# Shaping a minibinder interface on NusB

The target was the bacterial transcription antitermination protein NusB.

Target sequence: MATTQGVQNRRRSREIALQVLYSLAQGNVSYDQTFDMYVHEAPLVQAYALKLIQGVQAHQDAILAEVGAHTENWGIDRVAVVDRVILSIAVFEMKYGKPPIKTAIAANEAVELAKEFGGAESGSFVNGVLRGVGGAGD

Starting minibinder sequence: MDPIRIRIEPLDDDGFRVIVERGDYTVYAETRYVKGQPIIDLLVLALILALDTLETGEDPGDFPPYIRIRLERKDEQ

Co-folded model of the target and the binder:
């Protein structure tokens, strides 16, 4: 069972990863400049955030293909950038995490990110996509 | 079974390297000194990343230039 502090650390790491990956996608910062976004966080928070950032980038094509396969009508190009990054983090944790996290957990955490950073429909959208990615038996 | 050995070496005037060995595997975690980051936090960060890499057994790829992680196996040198 995860501790309250451990849950909060991982959520903070995901928030950082979202902010960094979103900023990189928008061209707002260079990769070198992203360190300033998390330099004062606790080392454990930094470490997991860096794992998420590097992992998403390393698996980007496969992750976007997986997400695109579960976007109903128009594919990945029609997904808002913030939602795309939220989904990428979740899919990385589901498919490439060691250990991988369960779909229900990944979806819940993605909805929390969507509430904070996304639009009004982002939570239901990311939840639906992740339930599709995870399938019937997680 | 195999012991974990940890050592720290300076990089010229630019930072330090944490080296973690177990059996045939070695992980190098190099970091630069960073303004605003205490050296102890950089050391703990480098150690966490090195130990995680050792446990996964996978090359972690590139991180920001302030942190570089490399996994080696003896029979690949």
């Amino acid at each position: 069972m995860a501790t309250t502090q451990g849950v909060q650390n991982r959520r903070r790491s995901r928030e950082i990863a979202l902010q960094v990956l979103y900023s990189l996608a928008q061209g707002n910062v260079s990769y070198d400049q992203t360190f300033d976004m998390y330099v004062h966080e606790a080392p454990l928070v930094q470490a997991y955030a860096l794992k998420l950032i590097q992992g998403v980038q390393a698996h980007q094509d496969a992750i976007l293909a997986e997400v695109g396969a579960h976007t109903e009508n128009w594919g990945i190009d029609r997904v808002a950038v913030v939602d795309r990054v939220i989904l990428s983090i979740a899919v990385f944790e589901m498919k490439y995490g060691k250990p991988p996290i369960k779909t229900a957990i990944a979806a819940n955490e993605a909805v929390e990110l969507a509430k904070e950073f996304g639009g009004a429909e982002s939570g239901s959208f990311v939840n639906g996509v992740l339930r599709g990615v995870g399938g019937a038996g997680d | 079974m195999d012991p974990i050995r940890i050592r720290i070496e300076p990089l010229d005037d630019d930072g330090f390297r944490v080296i973690v060995e177990r059996g045939d595997y070695t992980v190098y975690a190099e970091t630069r000194y960073v303004k605003g980051q205490p050296i102890i936090d950089l050391l703990v960060l480098a150690l966490i990343l090195a130990l995680d890499t050792l446990e996964t057994g996978e090359d972690p790829g590139d991180f920001p230039p302030y942190i570089r992680i490399r996994l080696e196996r003896k029979d690949e040198q």

All the complexes described here were predicted, and every effect on binding was computed from those structures rather than measured.

## The binder helix and its surroundings

Trial 1 combined V44I and P60Y, and predicted binding was unchanged. On the binder helix, Ile44 rested against target Pro43 just as valine had. In the loop after the helix, Pro60 had made a backbone hydrogen bond to target Gln54, whereas tyrosine lay against target Lys51 and Gln54. Binder Pro64 also lost touch with target Tyr31, so gains and losses may have cancelled. The starting design was retained.

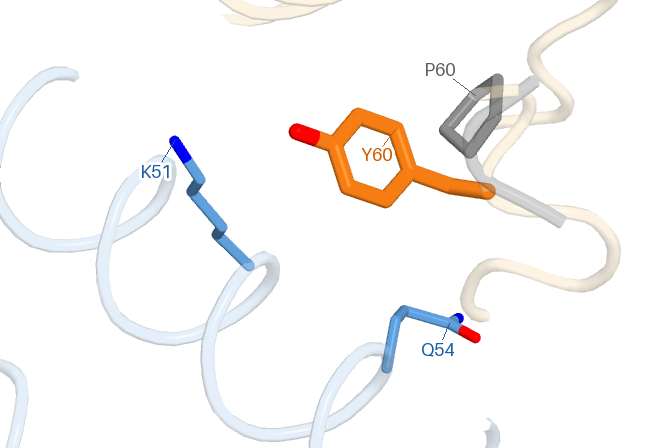
P60Y beside target Lys51 and Gln54, with the old side chain gray, the new one orange and target residues blue. The close-ups each come from a single predicted structure, whose polar contacts are dashed; some don't hold up in repeat predictions, and the text doesn't count them.

Trial 2 made D41L and I48L, which greatly reduced predicted binding. Both helix residues had touched target Pro43, and Ile48 had also reached target Leu44 and Ala47. The variant could not be placed reliably, so its contacts are unknown. Leucine branches differently from isoleucine and may fit this patch poorly, though losing the charge of Asp41 could matter as much.

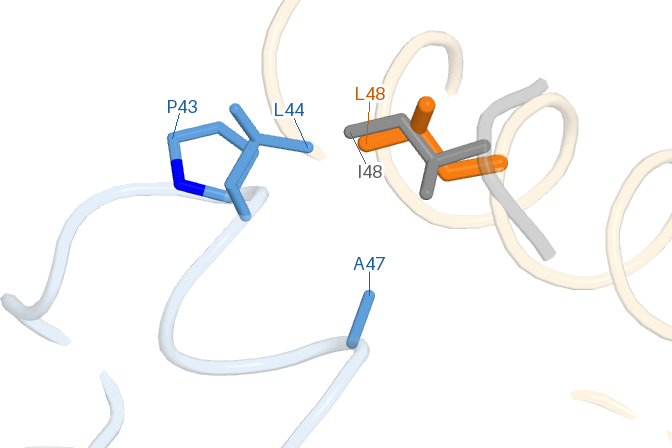
I48L with target Pro43, Leu44 and Ala47.

With V44L and I48E, trial 3 was far less likely to bind, by the model. No dependable arrangement emerged. Binder Val44 and Ile48 had covered the nonpolar patch around target Pro43, where burying a glutamate would probably be costly, although the leucine was not tested alone.

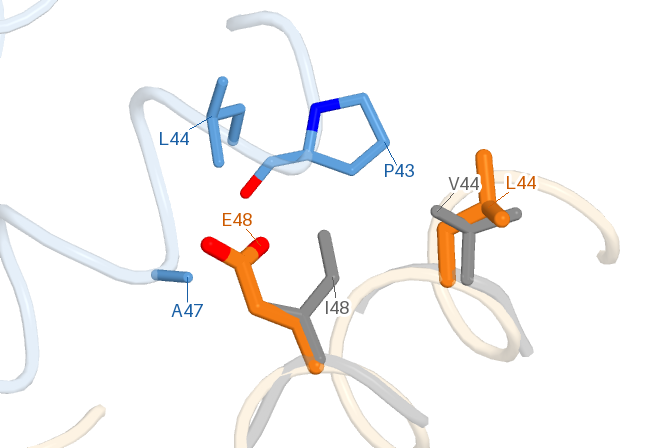
I48E and V44L overlaid on the earlier pose, near target Pro43, Leu44 and Ala47.

Trial 4 introduced I19T and T56E, and predicted binding improved. Binder position 19, on a strand, had no consistent target contact before or after. On the helix, Thr56 had leaned against target Lys98; glutamate kept that contact and added a salt bridge to target Lys51. Binder Pro65 also picked up target Phe35. An acid suits this basic spot, but the gain cannot be assigned to either change alone. Both were carried forward.

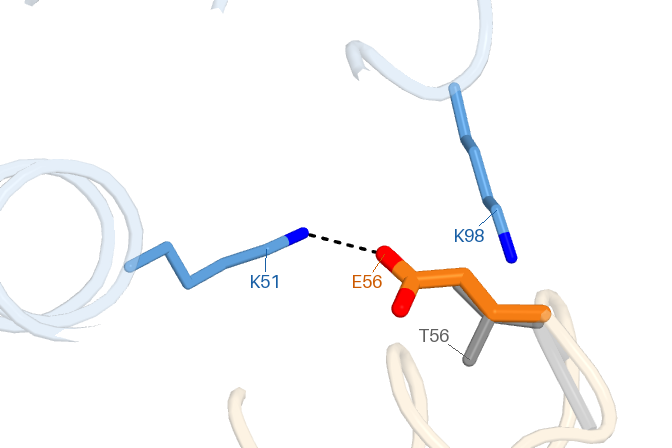
T56E with target Lys51 and Lys98.

## The loop after the helix and the target lysines

In trial 5, P65S with Y66Q outperformed the best design so far in silico. Binder Pro65 had sat against target Asp32 and Phe35, while serine hydrogen-bonded to Asp32 through both backbone and side chain. Proline has neither an amide hydrogen nor a hydroxyl to offer a carboxylate, which makes this a plausible source of the gain. Gln66 stayed against target Phe35, as tyrosine had.

Nearby, the backbone of binder Asp62 gained a hydrogen bond to target Tyr31, and binder Pro64 reached target Phe35. Some contacts disappeared, including that of binder Leu45 with target Leu50. Both changes were kept.

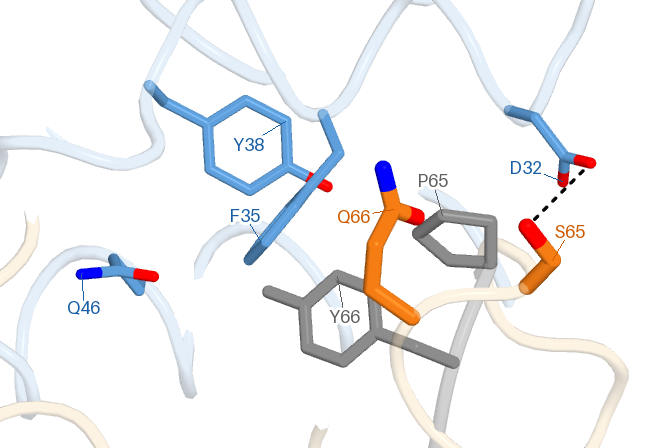
P65S and Y66Q with target Asp32, Phe35, Tyr38 and Gln46.

Trial 6 paired P64Q with S65T, and predicted binding fell sharply. Binder Pro64 had nestled among target Tyr31, Phe35 and Leu50, next to the bonds from Ser65 to target Asp32. The variant had no trustworthy placement. Threonine retains a hydroxyl, so its added branch or the loss of the rigid, nonpolar proline may have unsettled the loop.

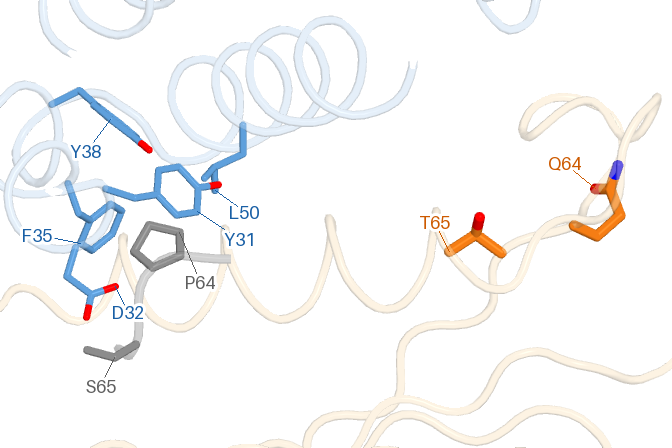
P64Q and S65T superimposed on the earlier pose, with target Tyr31, Asp32, Phe35 and Leu50.

The changes in trial 7, L45Q and D62F, were expected to hurt badly. Binder Leu45 had lain against target Gln46 and Ala47, and the Asp62 backbone had bonded to target Tyr31 and Gln54. With no convincing complex to inspect, one can only suspect that glutamine was too polar for the helix face, or that phenylalanine altered the loop's shape.

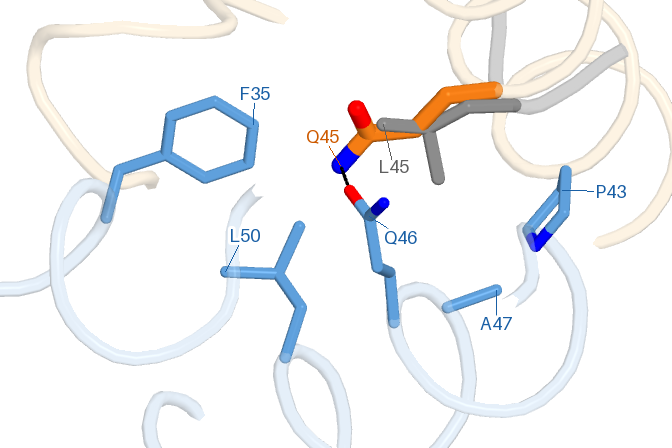
L45Q among target Phe35, Pro43, Gln46, Ala47 and Leu50.

Trial 8, E56K with G61Y, underperformed by a wide margin in silico. In place of the salt bridge, binder Lys56 put a positive charge close to target Lys51. Binder position 61 only grazed target Gln54, as either glycine or tyrosine. Repulsion is a natural reading, although the loop may also have needed glycine's backbone freedom.

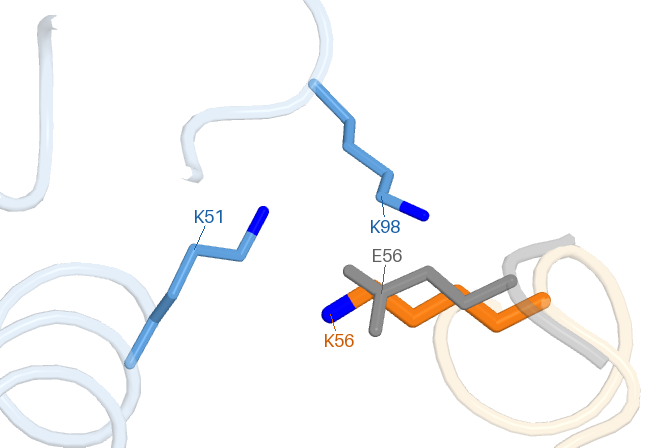
E56K beside target Lys51 and Lys98.

Trial 9 made V44A and E56A, leaving predicted binding about the same. Ala44 still touched target Pro43, but Ala56 gave up the contacts with target Lys51 and Lys98. The salt bridge therefore looked dispensable, at least in this pairing, a caution against crediting it for trial 4. The best design so far kept Val44 and Glu56.

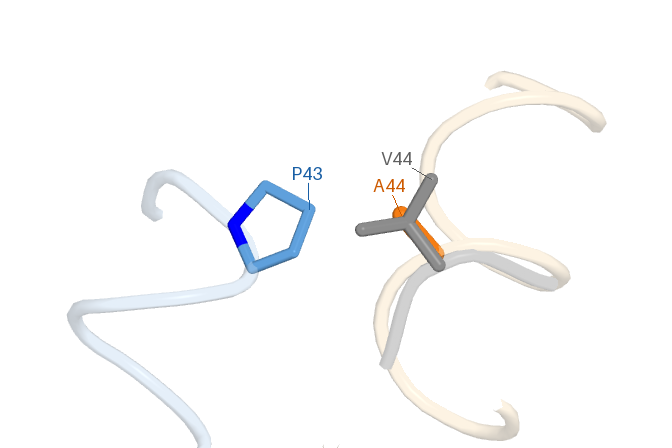
V44A next to target Pro43.

Trial 10 brought E56D and S65I, and the design became much less likely to bind, by the model. Its position on the target was uncertain. Aspartate has less reach toward target Lys51, and isoleucine has no hydroxyl for target Asp32. Since alanine had been tolerated at binder position 56, suspicion falls more on S65I, without proof.

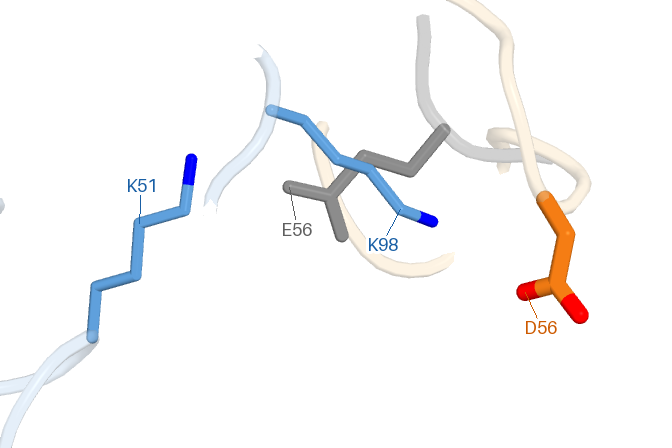
E56D laid onto the earlier pose, with target Lys51 and Lys98.

In trial 11, L45I and D62S strongly reduced predicted binding. Ile45 kept leucine's contacts with target Gln46 and Ala47 and added Pro43, but Ser62 lost the backbone bonds to target Tyr31 and Gln54. Binder Ile48 also came off target Pro43, and binder Pro64 off target Phe35. Serine has the same backbone groups as aspartate, so the missing bonds suggest that one or both changes shifted the loop.

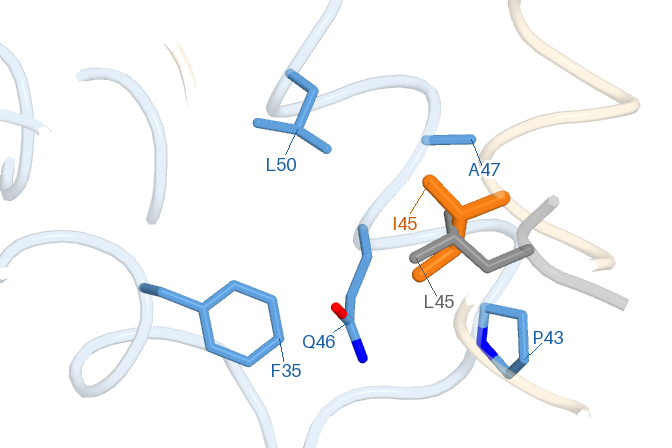
L45I with target Phe35, Pro43, Gln46, Ala47 and Leu50.

Trial 12 tested E56Y and P64M, a pair expected to hurt greatly. Tyr56 stayed against target Lys98 and hydrogen-bonded to its backbone, giving up the bridge to target Lys51. Met64 retained target Tyr31 and Leu50 and reached Thr34 and Ile53, but lost Phe35. Binder Asp62 no longer bonded to target Tyr31. The new contacts may have been poor compensation for a loop held in shape by proline.

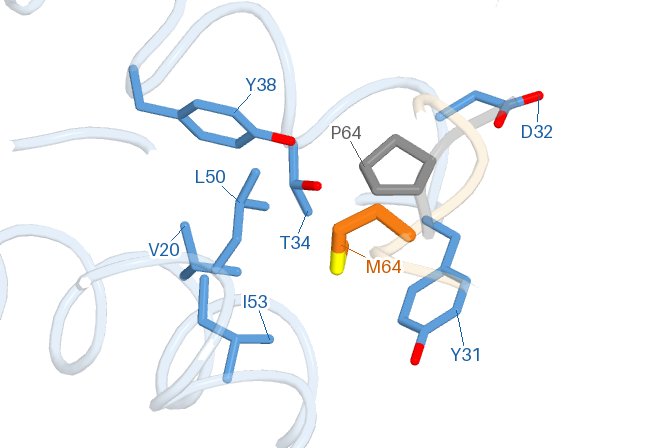
P64M among target Tyr31, Thr34, Leu50 and Ile53.

With E56L and P64E in trial 13, predicted binding dropped steeply. The model found no reliable way to seat the binder. Leucine cannot form a salt bridge with target Lys51, and, probably more seriously, glutamate would bring a charge to the site lined by target Tyr31, Phe35 and Leu50.

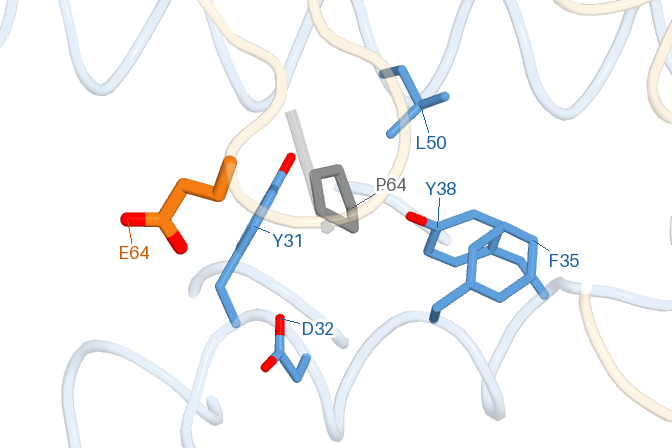
P64E with target Tyr31, Phe35 and Leu50.

Trial 14 combined P64F and I67Y and markedly underperformed in silico. Binder Pro64 and Ile67, the latter on the following strand, had both touched target Phe35; the variant's contacts could not be established. The aromatic rings may have been too bulky, suggesting that hydrophobic character alone was not enough here.

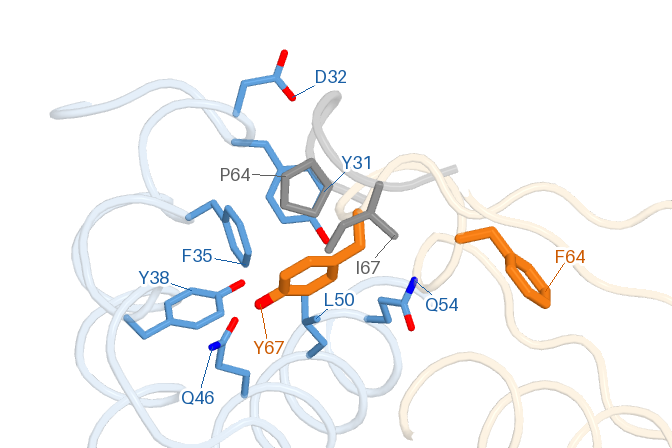
I67Y and P64F overlaid on the earlier pose, with target Tyr31, Phe35 and Leu50.

## Around target Phe35, Val39 and Leu50

Trial 15, Q37M with G61T, was far less likely to bind, by the model. In separate binder loops, Gln37 had touched target Val39 and Gly61 had just brushed target Gln54. The variant gave no credible complex, and those modest contacts do not explain so large a loss. As in trial 8, replacing glycine may have strained the loop.

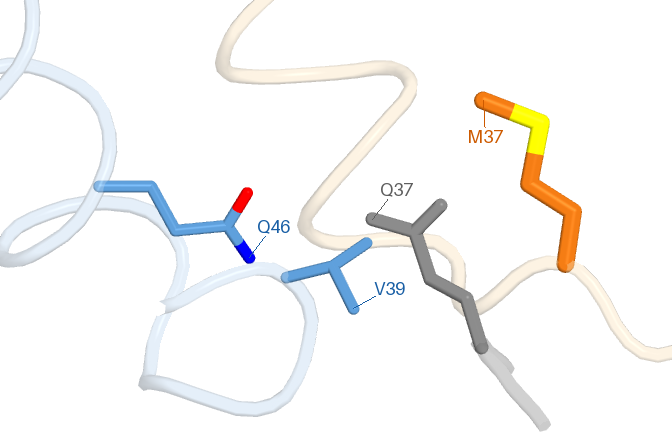
Q37M superimposed on the earlier pose, beside target Val39 and Gln46.

Trial 16 made F63S and Q66W, and predicted binding was greatly reduced. Binder Phe63 had covered target Leu50 and Gln54, whereas serine offered only a hydrogen bond to Gln54. Trp66 remained on target Phe35, which lost binder Pro64 and Ile67 and gained binder Gln37. Uncovering the leucine and crowding the phenylalanine are both plausible causes.

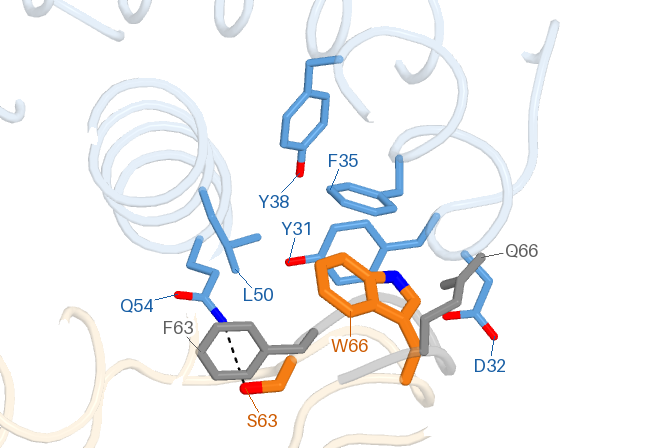
Q66W and F63S with target Phe35, Leu50 and Gln54.

In trial 17, V34P and F63Y improved predicted binding. Binder Val34 had touched target Phe35 and Val39. Proline made no lasting contact, but its neighbour Tyr33 took over that surface and hydrogen-bonded to target Asp36. Tyr63 preserved the ring's contacts with target Leu50 and Gln54, while binder Glu56 slipped off target Lys98. Proline may have turned its loop to present Tyr33, although the changes were not separated. Both joined the best design so far.

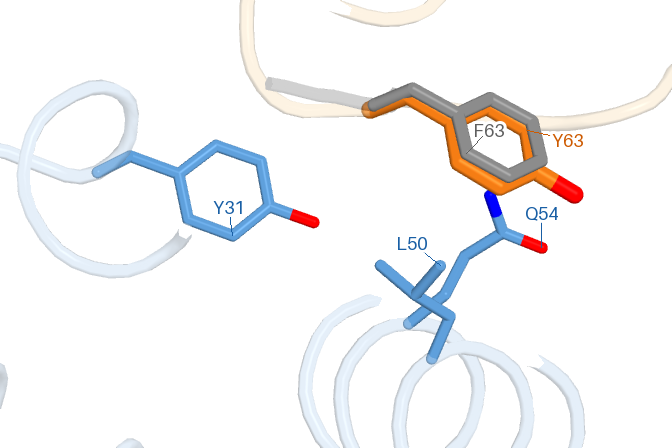
F63Y with target Tyr31, Leu50 and Gln54.

Trial 18 tried Y33P and P34V, which underperformed heavily in silico. Val34 returned to target Phe35 and Val39, but Pro33 kept none of the tyrosine's contacts, and binder Lys35 lost its salt bridge to target Asp36. Valine apparently could not stand in for an arrangement that both covered the nonpolar surface and engaged the adjacent acid.

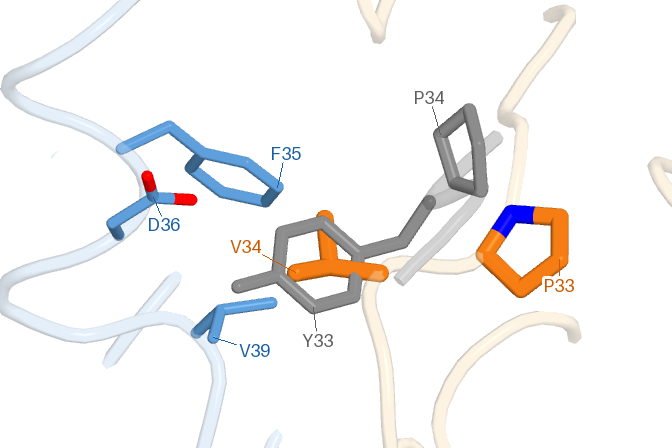
Y33P and P34V with target Phe35, Asp36 and Val39.

Trial 19 paired V44A with I67L, and predicted binding was reduced. Ala44 still met target Pro43, and Leu67, like isoleucine, met target Phe35 and Leu50. Farther away, binder Tyr33 and Lys35 lost their polar links to target Asp36, while binder Gln37 gained a hydrogen bond to target His40. V44A had been tolerated in trial 9, so an indirect effect of I67L seems likelier, though the background differed. Neither change was kept.

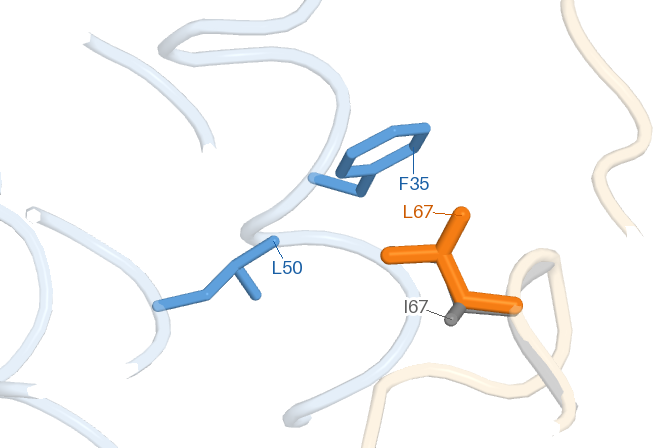
I67L beside target Phe35 and Leu50.

## The whole interface

The best design overall came from trial 17 and carried I19T, V34P, T56E, F63Y, P65S and Y66Q. It far outperformed the starting design in silico, and its interface was predicted with confidence.

Final sequence: MDPIRIRIEPLDDDGFRVTVERGDYTVYAETRYPKGQPIIDLLVLALILALDTLEEGEDPGDYPSQIRIRLERKDEQ

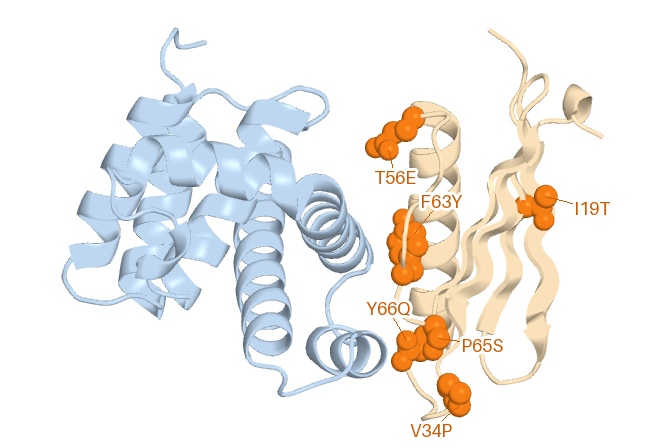
The final complex, with the target pale blue, the binder pale orange and side chains that differ from the start as orange spheres.

The predictions favor a nonpolar helix face, with binder Leu45, Ile48 and Leu49 covering the patch formed by target Pro43, Leu44 and Ala47. Binder position 44 seemed more forgiving, keeping its contact as alanine, valine or isoleucine. In the following loop, they favor an aromatic ring at 63 over target Leu50 and Gln54, proline at 64 among target Tyr31, Phe35 and Leu50, and serine at 65 for target Asp32. Binder Gly61 and Asp62 may support that loop's shape, while Gln66 and Ile67 help cover target Phe35.

In the other contacting loop, the preferred arrangement was binder Tyr33, Pro34 and Lys35, with the ring on target Phe35 and Val39 and polar links to target Asp36. Binder Glu56 and Glu58 complemented target Lys51 and Lys98, though the bridge from position 56 appeared optional.

Because changes came in pairs, the warnings for individual positions remain inferences. The predictions argue against polar or charged side chains at binder positions 45 and 48, a positive charge facing target Lys51, branched side chains at binder position 65, and giving up binder Tyr33, Gly61, Asp62, Pro64 or the ring at 63.